Mutations in a nanobody designed against a mycobacterial polyketide synthase

The target sequence came from a Mycobacterium polyketide synthase: MKSYDEIEAMLAEQVADRTGTPANEVDRTRRFDKLGLDSADAVRLVGELEDFVGRPLSAALPYNYPTIEQLARCIANGDD

The starting binder was a nanobody (VHH): QLQLVETGGGLVKPGGSLRLSCVVSGFRLLFWGMAWVRQAPGKELEWVSSINKNGDKTYYEDSVKGRFTISTDNAKNTLYLQMSSLKPEDTAVYYCARTGRRGGLLVLTHWGQGTQVTVSS

Predicted complex (target, then binder):
Amino acid sequence: MKSYDEIEAMLAEQVADRTGTPANEVDRTRRFDKLGLDSADAVRLVGELEDFVGRPLSAALPYNYPTIEQLARCIANGDD
Amino acid sequence: QLQLVETGGGLVKPGGSLRLSCVVSGFRLLFWGMAWVRQAPGKELEWVSSINKNGDKTYYEDSVKGRFTISTDNAKNTLYLQMSSLKPEDTAVYYCARTGRRGGLLVLTHWGQGTQVTVSS
């Protein structure tokens, strides 16, 4: 079972890799589209998150929970 | 700054064993998939083995199945390739690489400098 902190850190590293920003500087509360991620990036992010948490996830999640904080909280709480 | 540093290569006789190590920095192994690839003299790069993030799924190219084992130690941020029953055709430079997704494909995002493995009588 992945904790909120683990999921949040994982997502931050994935976003940091895509945007060229250091992971500790990625804004966890800013919308993915405002961080520069497009729809292909969102699909990629869900796929990486599925692999990390070990269960299937809806491709709609980053649209319904459009920040690192919101998405990590959703997954950690099982609210998806 | 992301770095991947391979060690443990060397000269070994056929039938012998080697353990390759790859120490990574600038990212956590737990969050990324990893792979070993190799390039024999005069040949193209060949995928050898992969391990997913979390370390719970491993994959091997057919010619190394049963002889090579990929693993990670997340506390040391280190990827391993245990090679046994080595053959002359395993002679190559071995590279540690980080993987990621592009669409539905697994791609290599970063490589190390490589370590030479030579299997010879």

The site comprised two largely helical stretches of the target, Glu6 to Asp17 and Arg44 to Val53, together with the loop residues Lys2 and Gly54. Residues were numbered sequentially along each chain, without an antibody numbering scheme. All structures were predicted, and each mutation was judged by a computed assessment of the interface, not by experiment. Each candidate was made from, and compared with, the best design so far, termed the baseline.

Arg101Phe, in CDR3 of the starting design, lowered computed binding. The mutation exchanged a flexible, positively charged side chain for an aromatic ring. Neither the starting design nor the candidate could be placed reliably on the target, so contacts offered no explanation.

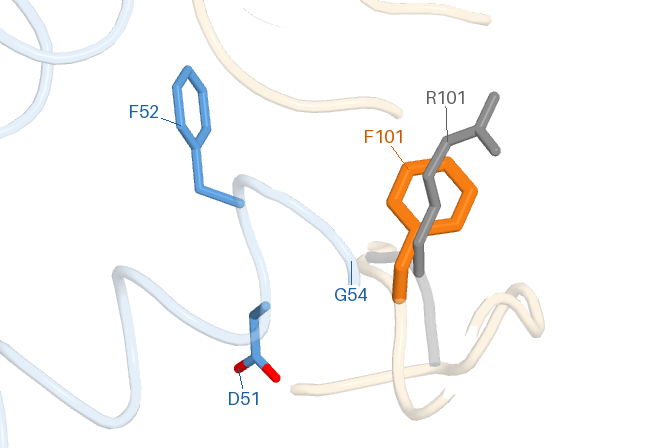
Arg101Phe with the old binder laid onto the new pose, showing the old side chain in gray, the new one in orange and target Asp51, Phe52 and Gly54 in blue. Only one of the repeated predictions is pictured each time, with dashes for its possible hydrogen bonds; the description keeps to bonds found in a majority of the models.

Arg101Gly was also inferior by the score, again without a dependable pose. Since both a large ring and the absence of a side chain fared worse, the charge or reach of arginine probably mattered here.

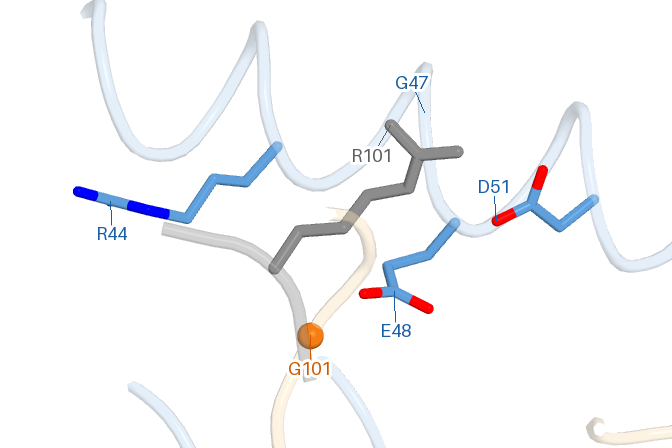
Arg101Gly beside target Arg44, Gly47, Glu48 and Asp51.

With Arg28Lys/Phe31His, in CDR1, computed binding went down. The pair kept a positive charge at position 28 and put a smaller, more polar ring at 31. The binding mode remained uncertain, and the two effects could not be separated.

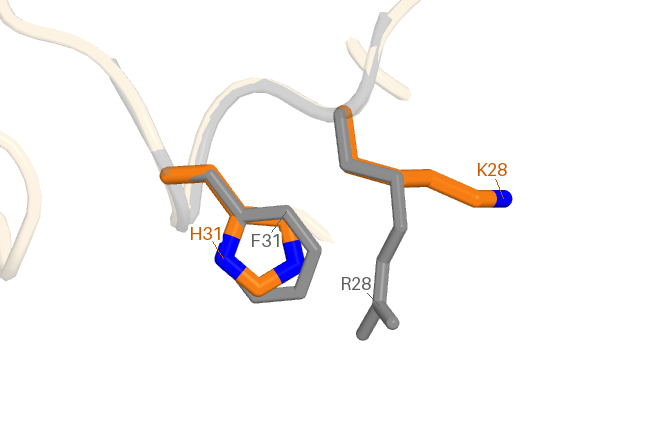
Arg28Lys/Phe31His with the old binder laid onto the new pose and no target residue close enough to draw.

Leu30Phe/Lys53Tyr scored below the baseline. Aromatic rings at these positions in CDR1 and CDR2 did not settle the nanobody into a defined pose, and the starting design was kept.

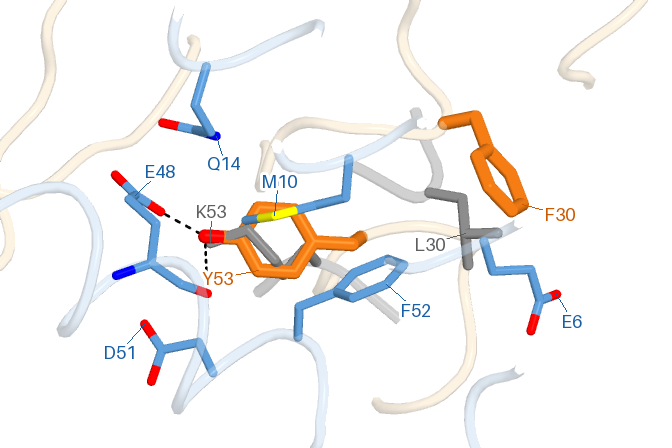
Leu30Phe/Lys53Tyr with target Glu6, Met10, Gln14, Glu48, Asp51 and Phe52.

Arg28Thr/Leu30Arg raised computed binding and became the baseline. A defined interface now appeared, in which binder Thr28 hydrogen-bonded to target Glu13 through both its backbone and its side chain, and binder Arg30 formed a salt bridge with target Glu6. In effect, the arginine had moved along CDR1 to where it could reach an acid, leaving a short hydroxyl side chain to meet another. Both changes plausibly suited this acidic helix, but neither was tested alone.

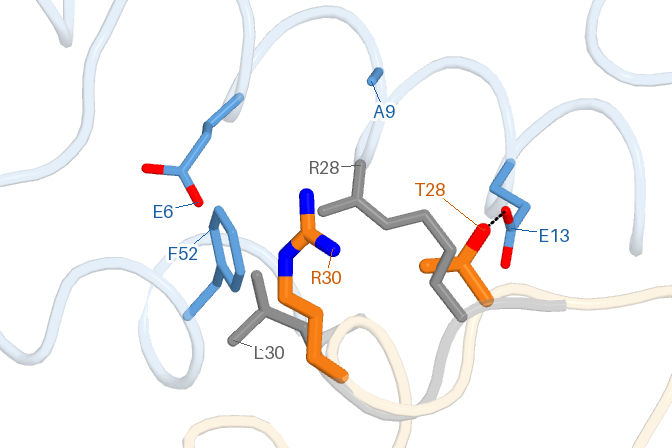
Arg28Thr/Leu30Arg with target Glu6, Ala9, Glu13 and Phe52.

Thr28Arg/Asn54Gly was far inferior by the score, and the pose became uncertain. The candidate gave up the threonine hydroxyl that bonded to target Glu13, as well as the CDR2 asparagine that hydrogen-bonded to target Lys2 and the backbone of target Phe52. Either loss could have been responsible.

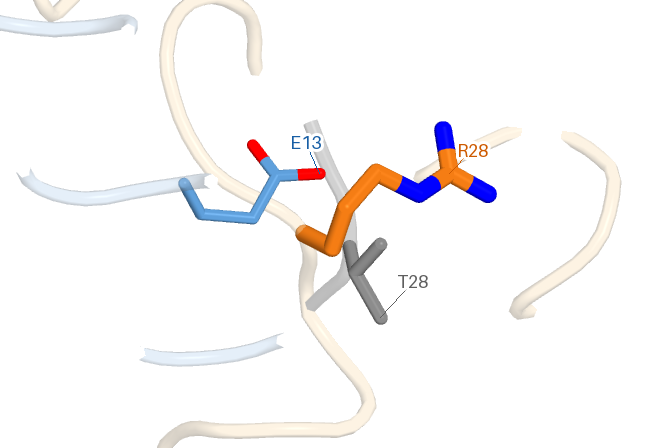
Thr28Arg beside target Glu13.

Computed binding fell sharply with Trp32Arg/His110Arg. In the baseline, Trp32 of CDR1 hydrogen-bonded to target Glu13 and lay against Gln14 and Asp17, while His110 of CDR3 only grazed target Asp17. The candidate had no reliable placement, suggesting that extra positive charge near these acids was no substitute for the existing fit.

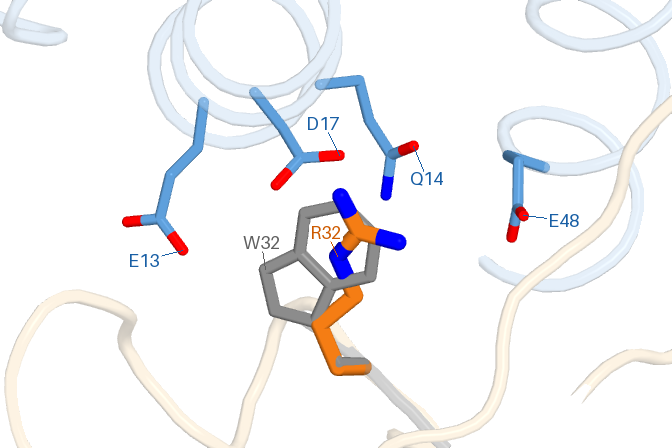
Trp32Arg laid onto the earlier design's pose, with target Glu13, Gln14, Asp17 and Glu48.

Phe31Trp/Gly100Ile likewise caused a large drop in computed binding and left the pose unresolved. Binder Phe31 had nestled among target Ala9, Met10, Glu13 and Phe52, a partly hydrophobic patch spanning both helices, and Gly100 of CDR3 had brushed target Glu48. Both mutations added bulk, so crowding at either position was a possible cause.

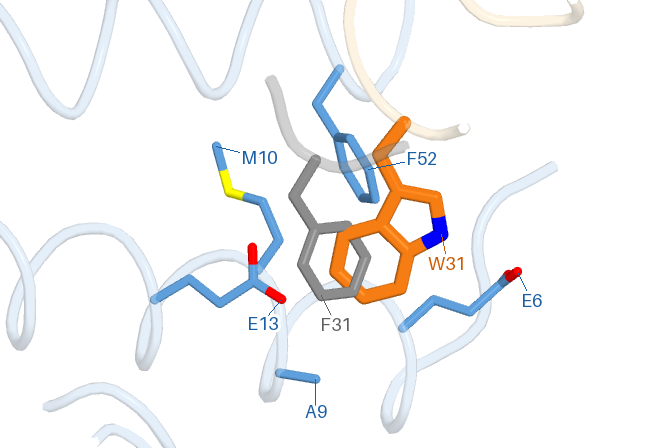
Phe31Trp among target Glu6, Ala9, Met10, Glu13 and Phe52.

Phe27Ser/Lys53Trp scored far below the baseline. Binder Phe27 had made only marginal contact with target Glu13, whereas binder Lys53 had formed a salt bridge with target Glu48 and rested against Asp51 and Phe52. Tryptophan may have been too large there, or Phe27 may have supported the shape of CDR1, but no trustworthy pose remained to examine.

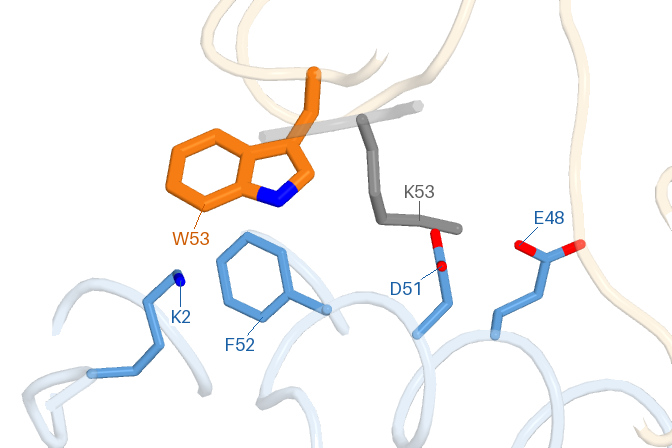
Lys53Trp with target Lys2, Glu48, Asp51 and Phe52.

Trp32Phe/Lys53Pro left computed binding essentially unchanged and was not carried forward. Binder Phe32 lay against target Glu13 and Gln14, without the tryptophan's hydrogen bond or its contact with Asp17. Binder Pro53 still touched target Asp51 and Phe52 but could not form the salt bridge, and binder Arg101 lost a hydrogen bond to the backbone of target Gly47. Either these contacts mattered little, or the two mutations had opposing effects.

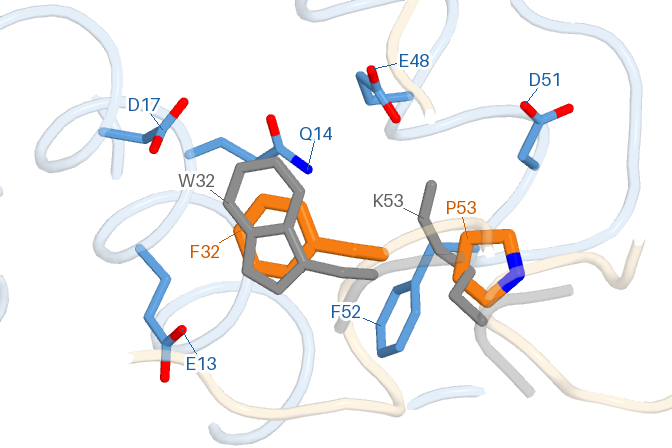
Trp32Phe/Lys53Pro with target Glu13, Gln14, Asp17, Glu48, Asp51 and Phe52.

Lys53Ala was superior by the score and joined Arg28Thr/Leu30Arg in the baseline. Alanine kept the contact with target Phe52 but gave up the Glu48 salt bridge and the packing against Asp51. Elsewhere, binder Trp32 gained packing against target Glu13, and binder Asn54 lost its hydrogen bond to the backbone of target Phe52. The salt bridge was evidently dispensable. A compact side chain may have let the loops sit more comfortably, although the contacts did not fully explain the gain.

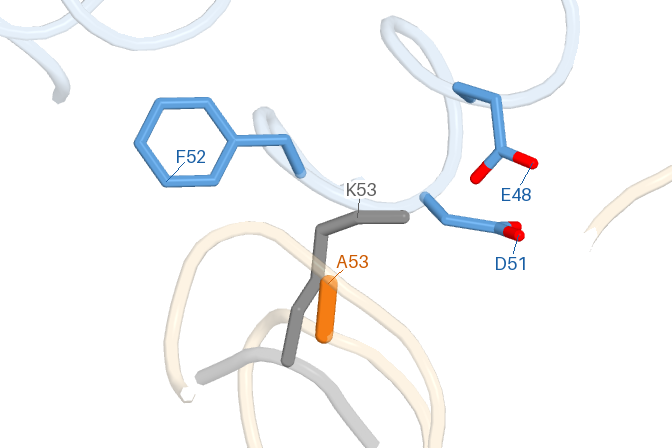
Lys53Ala beside target Glu48, Asp51 and Phe52.

With Trp32Phe/Thr99Ile, computed binding went down steeply and the binding mode became unclear. Binder Trp32 had covered target Glu13, Gln14 and Asp17, while Thr99 of CDR3 had only just reached target Glu48. This candidate alone could not distinguish the effect of the smaller ring from that of the CDR3 change.

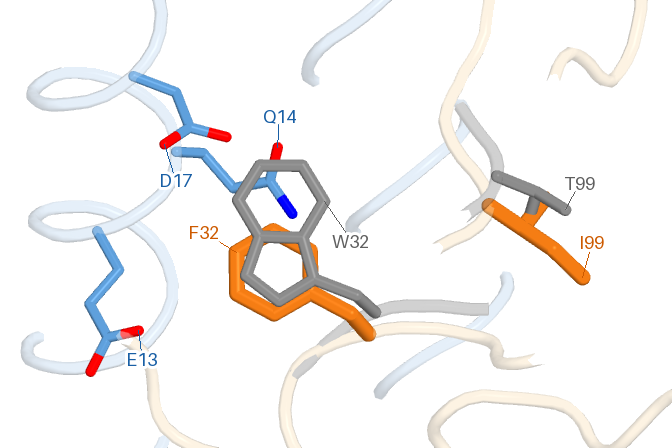
Trp32Phe/Thr99Ile with target Glu13, Gln14 and Asp17.

Thr99Ile on its own was far inferior by the score and was enough to unsettle the pose. The threonine's faint contact with target Glu48 did not account for so large an effect. Its hydroxyl or smaller size may instead have helped to maintain the conformation of CDR3.

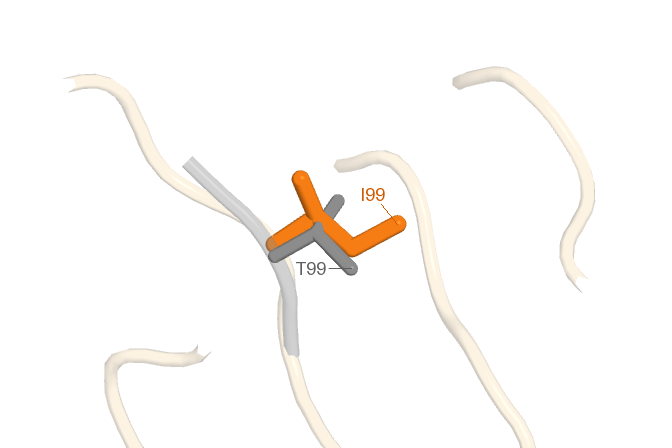
Thr99Ile laid onto the earlier design's pose, with no target residue near enough to draw.

Trp32Phe/Leu106Pro greatly reduced computed binding. Binder Phe32 stayed against target Glu13 and Gln14 but no longer reached Asp17. Position 106, in CDR3, had no consistent contact with the target as either leucine or proline, so any effect there was presumably indirect.

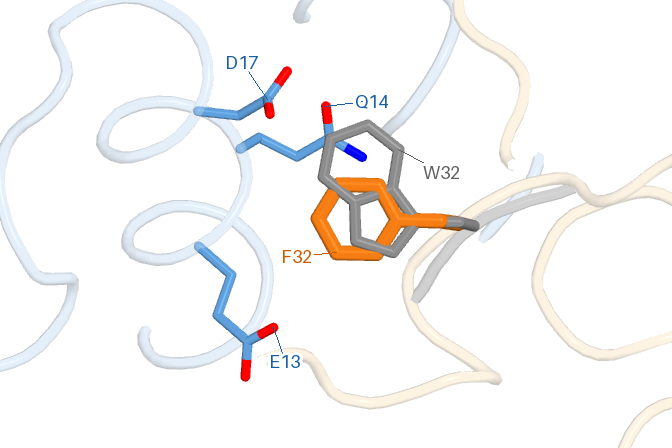
Trp32Phe beside target Glu13, Gln14 and Asp17.

Thr28Arg/Trp32Phe scored far lower than the baseline and could not be placed with confidence. The pair altered both the threonine that hydrogen-bonded to target Glu13 and the ring that lay against the same residue. As with Thr28Arg/Asn54Gly, restoring Arg28 coincided with loss of the pose, though its own contribution was not isolated.

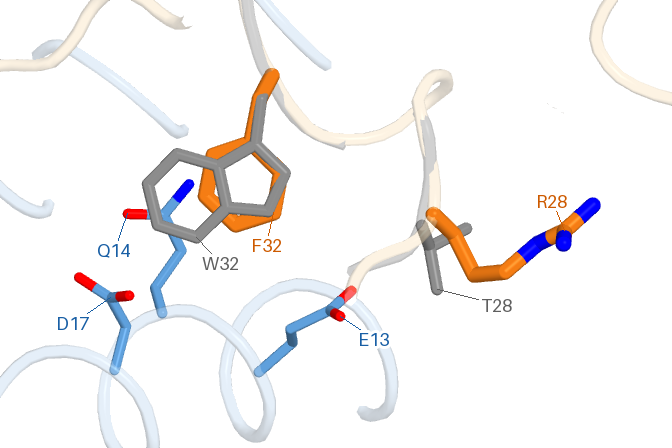
Thr28Arg/Trp32Phe laid onto the earlier design's pose, with target Glu13, Gln14 and Asp17.

Trp32Phe alone sent computed binding far down. The smaller ring again retained target Glu13 and Gln14 and lost Asp17, suggesting that the broader indole was better able to span this stretch of helix. The neutral result of Trp32Phe/Lys53Pro may therefore have reflected a cost at position 32 offset by the removal of Lys53.

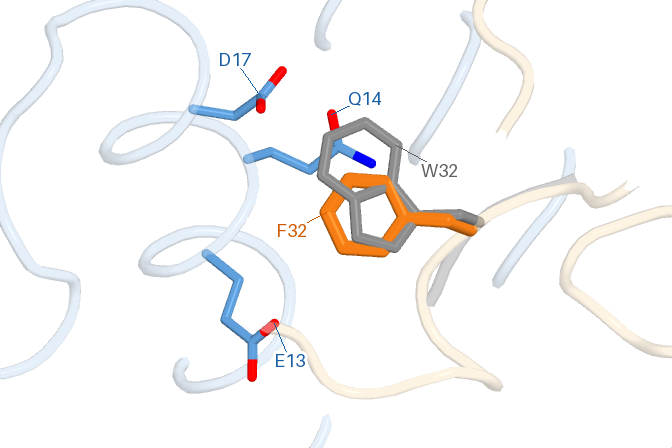
Trp32Phe with target Glu13, Gln14 and Asp17.

Leu29Val/Gly55Arg was far superior by the score and became the baseline. Neither position, in CDR1 and CDR2 respectively, made persistent contact with the target before or after, but other contacts shifted. Binder Ala53 gained packing against target Asp51, and binder Asn54 gained a backbone-to-backbone hydrogen bond with target Asp51 and contact with target Gly54. Meanwhile, binder Phe31 lost its backbone hydrogen bond to target Gln14, and binder Trp32 and Arg101 ceased to pack against target Glu13 and Gly47, respectively. The gain was probably indirect, perhaps from a reseating of CDR2 or from added positive charge near an acidic surface, and could not be assigned to either mutation.

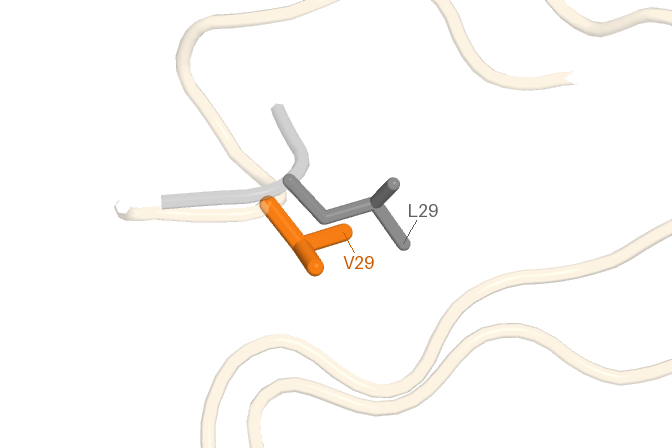
Leu29Val, with no target residue close enough to draw.

This candidate was the best design overall. It carried Arg28Thr/Leu29Val/Leu30Arg/Lys53Ala/Gly55Arg, with a confidently predicted interface and far higher computed binding than the start.

Its sequence was: QLQLVETGGGLVKPGGSLRLSCVVSGFTVRFWGMAWVRQAPGKELEWVSSINANRDKTYYEDSVKGRFTISTDNAKNTLYLQMSSLKPEDTAVYYCARTGRRGGLLVLTHWGQGTQVTVSS

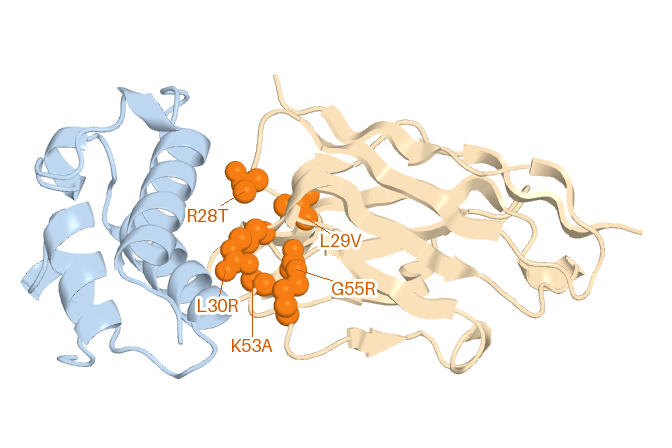
The whole final complex, with the target in pale blue, the binder in pale orange and the side chains that differ from the start as orange spheres.

Overall, the predictions favored a binder that met this acidic site with well-placed arginines and hydrogen bonds around an aromatic core. In CDR1, that meant a short hydroxyl side chain at 28 for target Glu13, arginine at 30 for target Glu6, phenylalanine at 31 against target Ala9, Met10, Glu13 and Phe52, and tryptophan at 32 across target Gln14 and Asp17. In CDR2, they favored a small residue at 53 against target Asp51, next to an asparagine at 54 that engaged target Lys2, Asp51 and Gly54. In CDR3, Arg98, which was never varied, formed a salt bridge with target Asp17. Binder Arg101 formed one with target Asp51, lay against Glu48 and made backbone hydrogen bonds to target Arg44 and Glu48. Binder Val29 and Arg55 were favored as a pair despite lacking stable contacts of their own.

The clearest changes to avoid, each predicted to weaken binding on its own, were Trp32Phe, Thr99Ile and replacement of Arg101 by phenylalanine or glycine. Added bulk at binder positions 31 and 100, aromatic rings at 53, glycine at 54 and arginine at 28, 32 or 110 were also disfavored, although that evidence came only from paired mutations.